# Substitutions in a minibinder against glycine cleavage system protein H

The target is glycine cleavage system protein H from a Desulfobacterales bacterium.

Target sequence: MYKESSYTGGSLMRFGRVEIKEDLSYTRDHFWLKGGNDAFILGWTDYMQHTVGEIMYVELIPPGTRLKKGDEFGTIETGKWVGKLHSPVSGRVSEVNQEVLANPGLVCEAPYYDGWFIKLTDINEKGPFLTPEEYLDYLRSQEGFYPE

Starting binder sequence: SAAARYKRAKPLVVAAITKFLAARRAGPVSEEDRREIIGMAQGAIRYIKENVDERKFPSGLKQLDFIIRRLRQ

Modelled complex:
């Protein structure tokens, strides 16, 4: 995976081979979020893509769907695992990443960039979110449960 | 243009994958759905090979090939 920190202005922290991007918010379910004036972009962290292996299929709900925190918004299938994606926030899906639907490998190759899942607006329940440093600390606490 | 052809290819790939996943969720895939989905996947592959840089769909082409193989089992 290429590092683009020298060009993009975003700094990266590391937890072993896992990268943590410093300009994002995080959840304990290994989502990252980037907030803006009109969109909240949602994707999986680099930790999560290292965990699940090669992705075969991604299925995402259509734009316009209103989600409550905890609602399923998609499904990921790998060769040996099928998992559901649950929203960490309440809001309306404004966009679904057509590039990921056409090329699911982007989730693994560029989780913080082209590999995002959905954009959300009308956010009315969110958090608590972790800072990058808090997410790093969280990963360290999980490492004691799963030795390197 | 190359960009326009790429943009046309994306929905073909997505449609085939989406139809396959929906049919699989509904239960055993009927013979009619099998033929339709294989045709969609083959059409998407053909369009990409004839009109687009195949390197733009590395995992998409892999998934389409897998769908065809799975439905022929």
């Amino acid at each position: 995976m290429y590092k683009e920190s020298s060009y993009t202005g975003g700094s990266l922290m590391r937890f072993g081979r896992v990268e943590i991007k410093e300009d994002l918010s995080y959840t304990r379910d290994h989502f990252w979020l980037k907030g803006g004036n009109d969109a909240f972009i949602l994707g999986w962290t680099d930790y999560m893509q290292h965990t699940v292996g090669e992705i075969m299929y991604v299925e995402l709900i259509p734009p316009g769907t209103r989600l409550k925190k905890g609602d399923e918004f998609g499904t990921i299938e790998t060769g040996k695992w099928v998992g559901k994606l649950h929203s960490p926030v309440s809001g309306r899906v404004s966009e679904v990443n057509q590039e990921v639907l056409a090329n699911p490998g982007l989730v693994c190759e560029a989780p913080y960039y082209d590999g995002w899942f959905i954009k959300l607006t009308d956010i009315n329940e969110k958090g608590p979110f972790l800072t990058p440093e808090e997410y790093l600390d969280y990963l360290r606490s999980q490492e004691g449960f799963y030795p390197e | 243009s190359a960009a326009a052809r790429y943009k046309r290819a994306k929905p073909l790939v997505v449609a085939a994958i989406t139809k396959f996943l929906a049919a699989r969720r509904a239960g055993p895939v009927s013979e009619e759905d099998r033929r339709e989905i294989i045709g969609m996947a083959q059409g998407a592959i053909r369009y990409i090979k004839e009109n687009v840089d195949e390197r733009k769909f590395p995992s998409g082409l892999k998934q389409l090939d897998f769908i065809i193989r799975r439905l022929r089992q």

All structures and effects on binding described here are computed predictions, not measurements.

## 1. Q63Y

Q63Y, in binder helix 3, gives a predicted loss relative to the starting design. Gln63 hydrogen-bonds to the backbone of target Met56 and lies against that residue and Tyr57, whereas the mutant cannot be placed reliably. A rigid aromatic ring probably cannot fit where the slimmer, flexible glutamine presents its amide. The starting sequence remains the working design.

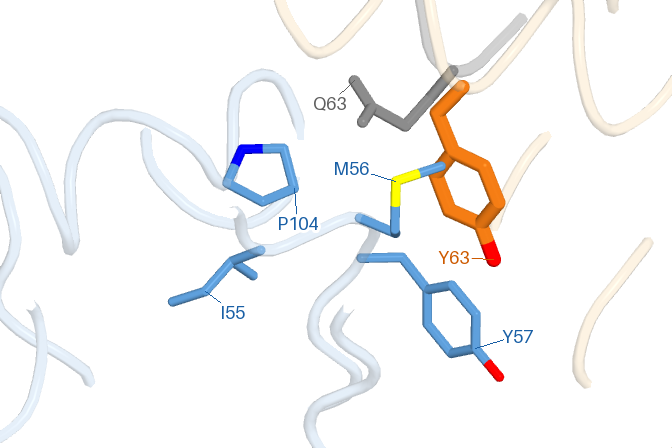
Q63Y near target Met56, Tyr57 and Pro104, with the old side chain in gray, the new one in orange and target residues in blue. In every panel, a dashed line is a polar contact in that particular model; the description keeps to bonds found in a majority of the models.

## 2. R24I

With R24I in helix 1, the binder is predicted to bind more weakly. Arg24 forms a salt bridge with Glu77 on a target strand, and isoleucine has neither the charge nor the reach to replace it. That missing bridge may explain why the mutant has no dependable binding pose. Arg24 is retained.

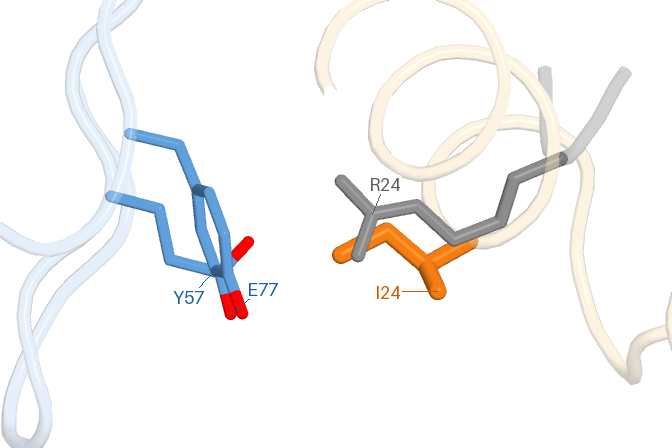
R24I with target Tyr57 and Glu77.

## 3. K56Q

The modelled interface deteriorates with K56Q, in the loop before binder helix 3. Lys56 hydrogen-bonds to target Asn103 through its backbone, which glutamine could in principle do too. The mutant's placement is uncertain, and the contacts do not explain the loss. The substitution is dropped.

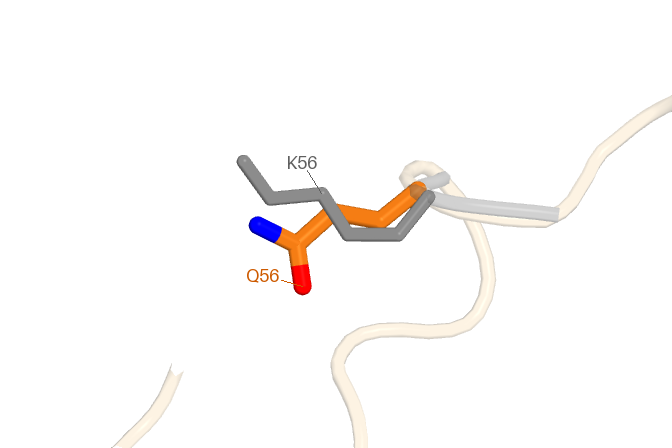
K56Q laid onto the earlier design's pose, with no target residue close enough to be drawn.

## 4. I67K

I67K, in helix 3, leads to a predicted loss. Ile67 rests against target Tyr57, while the lysine mutant finds no well-defined position on the target. A charged, flexible side chain is probably a poorer partner for this aromatic surface than a compact hydrocarbon, so Ile67 stays.

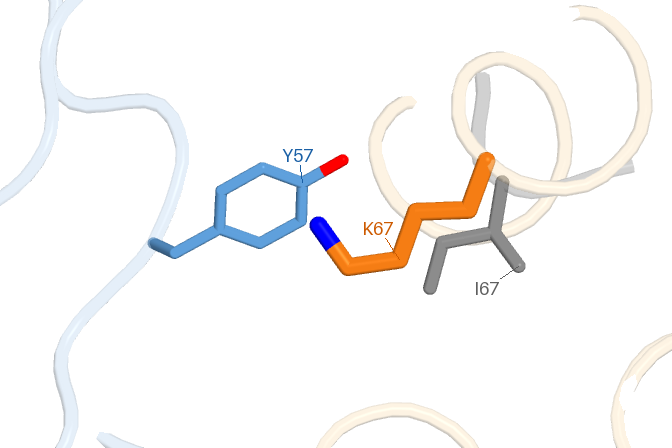
I67K laid onto the earlier design's pose, beside target Tyr57.

## 5. Y6L

The Y6L mutant is predicted to bind more weakly than the working design. Tyr6, early in helix 1, both lies against and hydrogen-bonds to Glu99 on a target helix. Leucine is shorter and lacks a hydroxyl, which plausibly accounts for the loss, although the mutant's pose is too uncertain to confirm this. Tyr6 is kept.

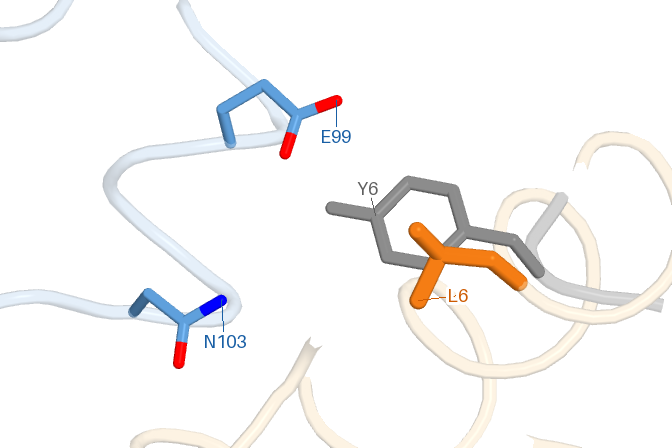
Y6L laid onto the earlier design's pose, near target Glu99 and Asn103.

## 6. F66H

F66H, in helix 3, gives a predicted gain. Phe66 makes nonpolar contact with target Met56 and Tyr57. His66 keeps the contact with Met56 and forms a hydrogen bond to Tyr57. The benefit seems to come from a ring that still covers the strand but also offers a polar nitrogen. This mutant becomes the working design.

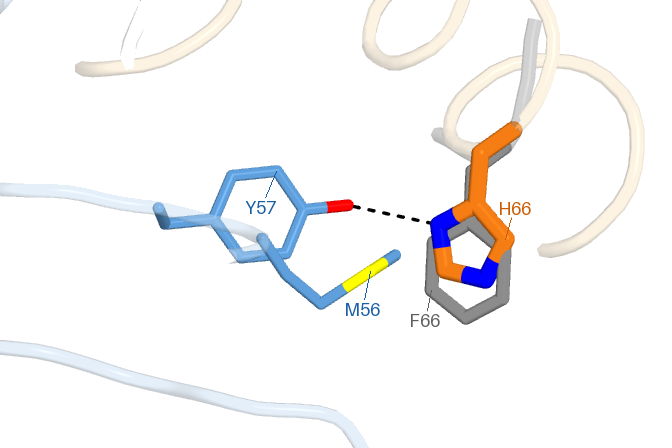
F66H with target Met56 and Tyr57.

## 7. S59Y

S59Y, near the start of helix 3, causes a large predicted loss. Binder Ser59 sits against target Asn103, hydrogen-bonds to it through both side chain and backbone, and also bonds to the backbone of target Gly105. The mutant yields no trustworthy pose. Tyrosine keeps a hydroxyl but holds it much farther out, on a ring likely too bulky for this close fit. The serine stays.

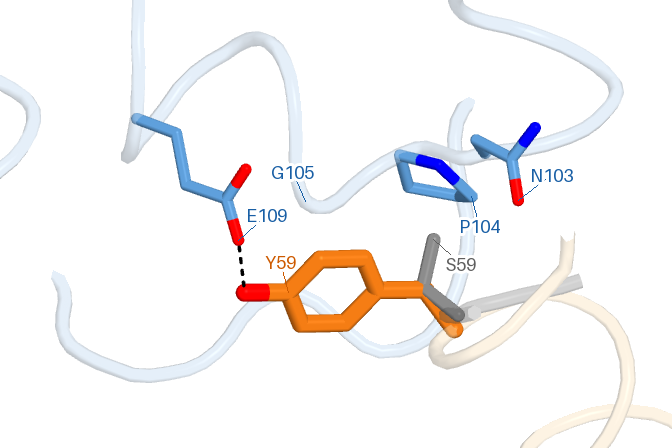
S59Y with target Asn103, Pro104, Gly105 and Glu109.

## 8. H66I

With H66I, the modelled interface deteriorates. Isoleucine cannot reproduce the hydrogen bond from His66 to target Tyr57, and its branched shape may cover target Met56 less well than a flat ring does. These reasons are tentative because the mutant's position is unresolved. His66 remains in the working design.

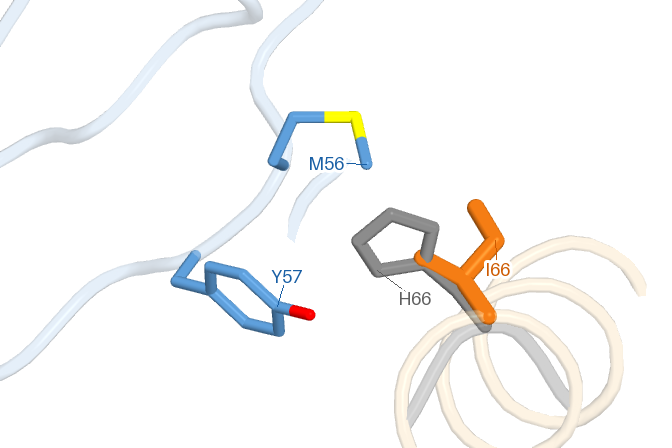
H66I laid onto the earlier design's pose, beside target Met56 and Tyr57.

## 9. L21I

L21I, in helix 1, leaves predicted binding essentially unchanged. Leu21 touches target Tyr57 and Glu59, while Ile21 reaches only Glu59. Binder Arg24 switches its salt bridge from target Glu77 to Glu59, and binder Arg25 and Ser59 pick up contacts with target Ile61 and Pro104, respectively. Meanwhile, binder Tyr6 no longer lies against target Glu99, nor binder Ile17 against Tyr57. These shifts appear to cancel out, and Leu21 is retained.

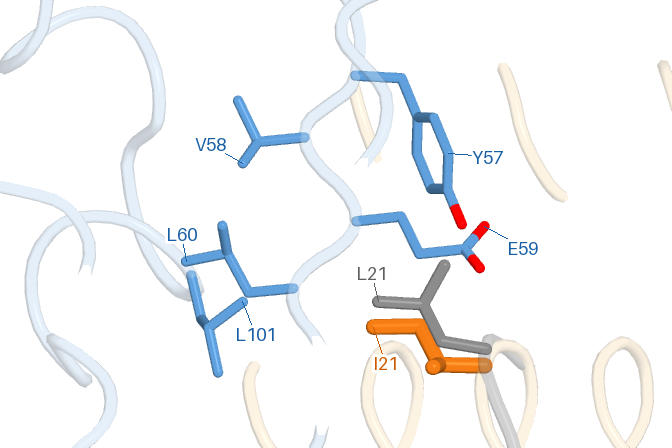
L21I with the old binder laid onto the new pose, near target Tyr57, Glu59 and Leu101.

## 10. G60T

The G60T mutant is predicted to bind much more weakly. Gly60, in helix 3, comes close enough for its backbone to hydrogen-bond to target Asn103. With threonine there, no reliable complex emerges, suggesting that a branched side chain obstructs this approach. Gly60 is kept.

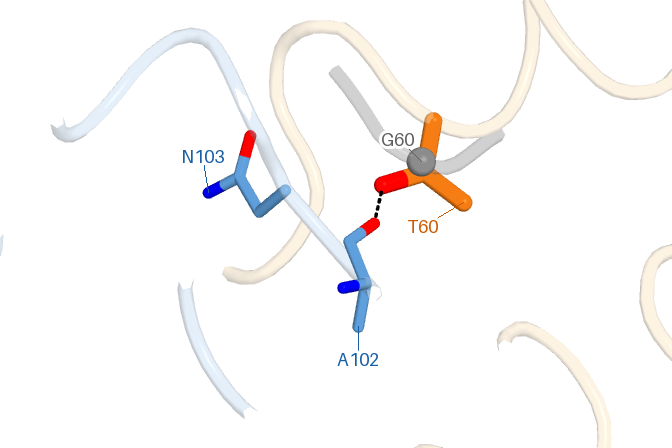
G60T with target Ala102 and Asn103.

## 11. I67L

I67L makes no appreciable difference to the modelled interface. Leu67 only grazes target Tyr57, which Ile67 contacts more fully, and binder Leu21 also loses touch with that ring. A new salt bridge between binder Arg70 and target Glu77 may compensate. Leucine thus seems tolerated where lysine is not, but the working design keeps Ile67.

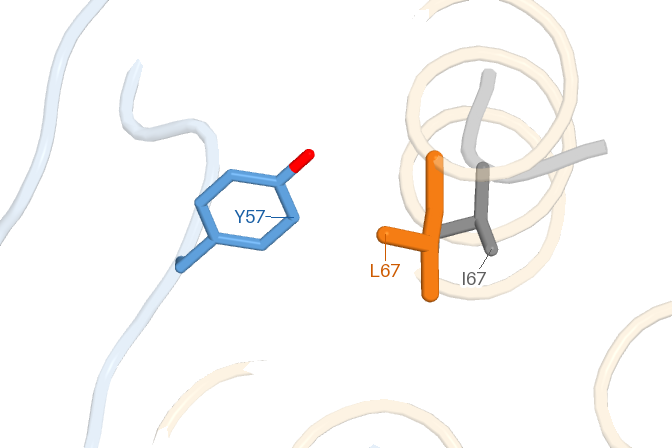
I67L beside target Tyr57.

## 12. K10V

K10V, in helix 1, produces a large predicted gain. Lys10 lies against target Glu99 and Ala102 and forms a salt bridge with Glu99. Val10 gives these up and settles against target Gln98. A compact nonpolar group may fit this helical surface better than a long, flexible one, and an exposed salt bridge can be worth little when water competes for both charges. The mutant becomes the working design, carrying Val10 and His66.

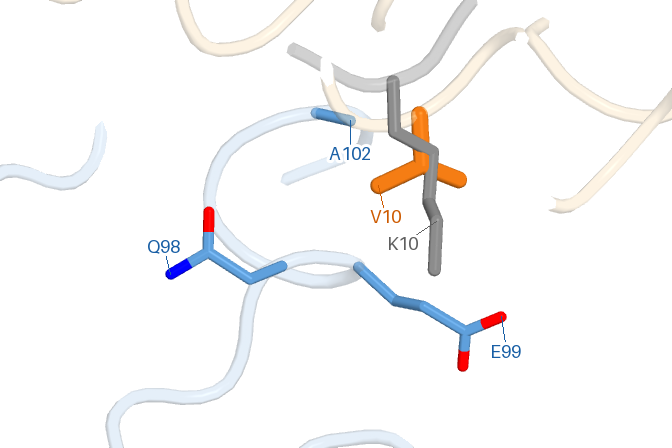
K10V with target Gln98, Glu99 and Ala102.

## 13. S59E

The modelled interface deteriorates sharply with S59E. The serine's hydrogen bonds to target Asn103 and Gly105 disappear, and the new carboxylate lies near target Glu54, where like charges should repel. Binder Gly60 also loses its backbone bond to Asn103, and binder Ile67 its contact with target Tyr57. Together with S59Y, this suggests that the site needs a small, uncharged hydrogen-bonding group. The substitution is discarded.

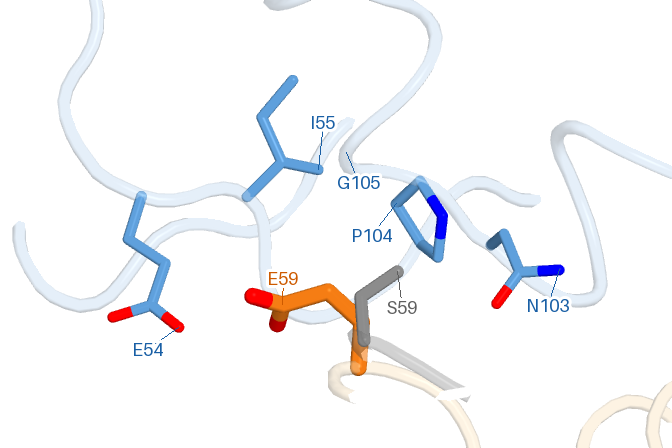
S59E with target Glu54, Asn103, Pro104 and Gly105.

## 14. V10A

V10A results in a large predicted loss. Ala10 lacks the valine's contact with target Gln98 and only brushes Ala102, while binder Ser59 no longer rests against target Asn103. Simply shortening the original lysine is therefore unlikely to explain the earlier gain: the position appears to need enough nonpolar bulk to meet the target helix. Val10 stays.

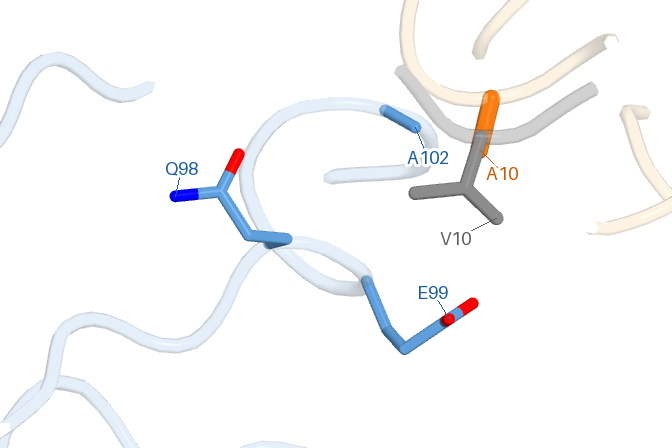
V10A with target Gln98, Glu99 and Ala102.

## 15. R24E

With R24E, the binder is predicted to bind far more weakly. The salt bridge from Arg24 to target Glu77 is gone, and Glu24 makes no lasting contact with the target. As with R24I, losing the positive charge is the likely cost, perhaps compounded here by a negative charge facing an acidic patch. Arg24 is retained.

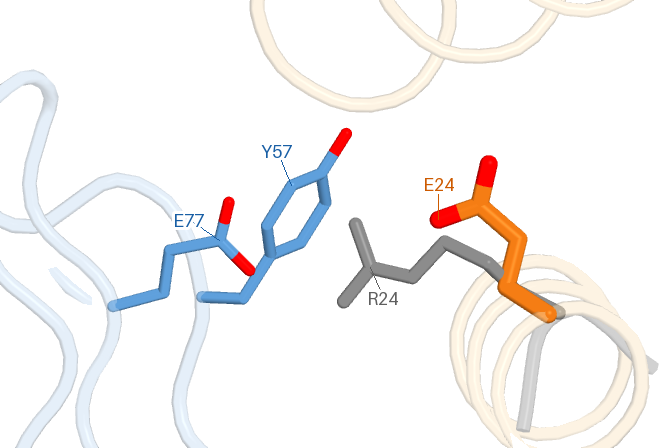
R24E with target Tyr57 and Glu77.

## 16. I17V

The modelled interface improves with I17V, in helix 1. Val17 contacts target Tyr57 just as Ile17 does, and the differences appear in helix 3. Binder Ser59 gains contact with target Pro104, and binder Gln63 trades its hydrogen bond to the backbone of target Met56 for bonds to the backbones of Leu101 and Ala102. Removing a methyl group may let the binder settle slightly differently, favoring these interactions. The substitution is carried forward.

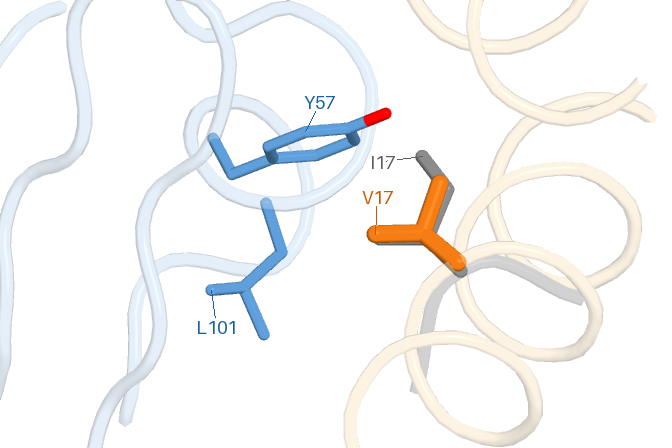
I17V with target Tyr57 and Leu101.

## Final design and what the target favors

The best design combines K10V, I17V and F66H and is predicted to bind much more tightly than the starting binder, with a confidently modelled interface.

Final binder sequence: SAAARYKRAVPLVVAAVTKFLAARRAGPVSEEDRREIIGMAQGAIRYIKENVDERKFPSGLKQLDHIIRRLRQ

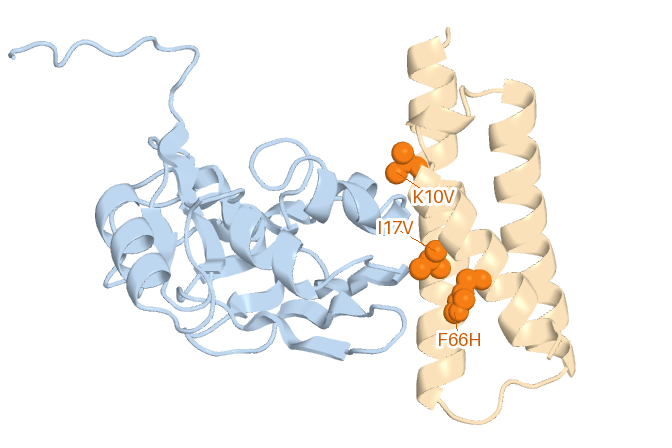
The final complex, with the target in pale blue, the binder in pale orange and the side chains that differ from the start as orange spheres.

The predictions favor mostly nonpolar cover for target Tyr57, supplied by binder Val17, Phe20, Leu21 and Ile67. Isoleucine at 21 or leucine at 67 is tolerated, but lysine at 67 is disfavored. At binder position 66, histidine's polar ring suits target Met56 and Tyr57 better than phenylalanine or isoleucine.

Along the target helix from Gln98 to Ala102, the predictions favor compact hydrophobic side chains, with valine preferred to both lysine and alanine at binder position 10. Binder Val13 and Val14 also contact this helix, though neither is varied here. Binder Tyr6, which hydrogen-bonds to target Glu99, is preferred to leucine.

The largest predicted losses include those beside target Asn103, where binder Ser59 and Gly60 allow close hydrogen bonding. Bulky or acidic residues at 59 and threonine at 60 are best avoided. Nearby, binder Gln63 reaches the target backbone and is favored over tyrosine, while Lys56 is favored over glutamine for reasons that remain unclear.

Finally, binder Arg24, Arg25 and Lys62 pair with target Glu77, Glu59 and Glu54, respectively. Of these, only position 24 is tested, and there the predictions favor a long, positively charged side chain over a nonpolar or, especially, an acidic one.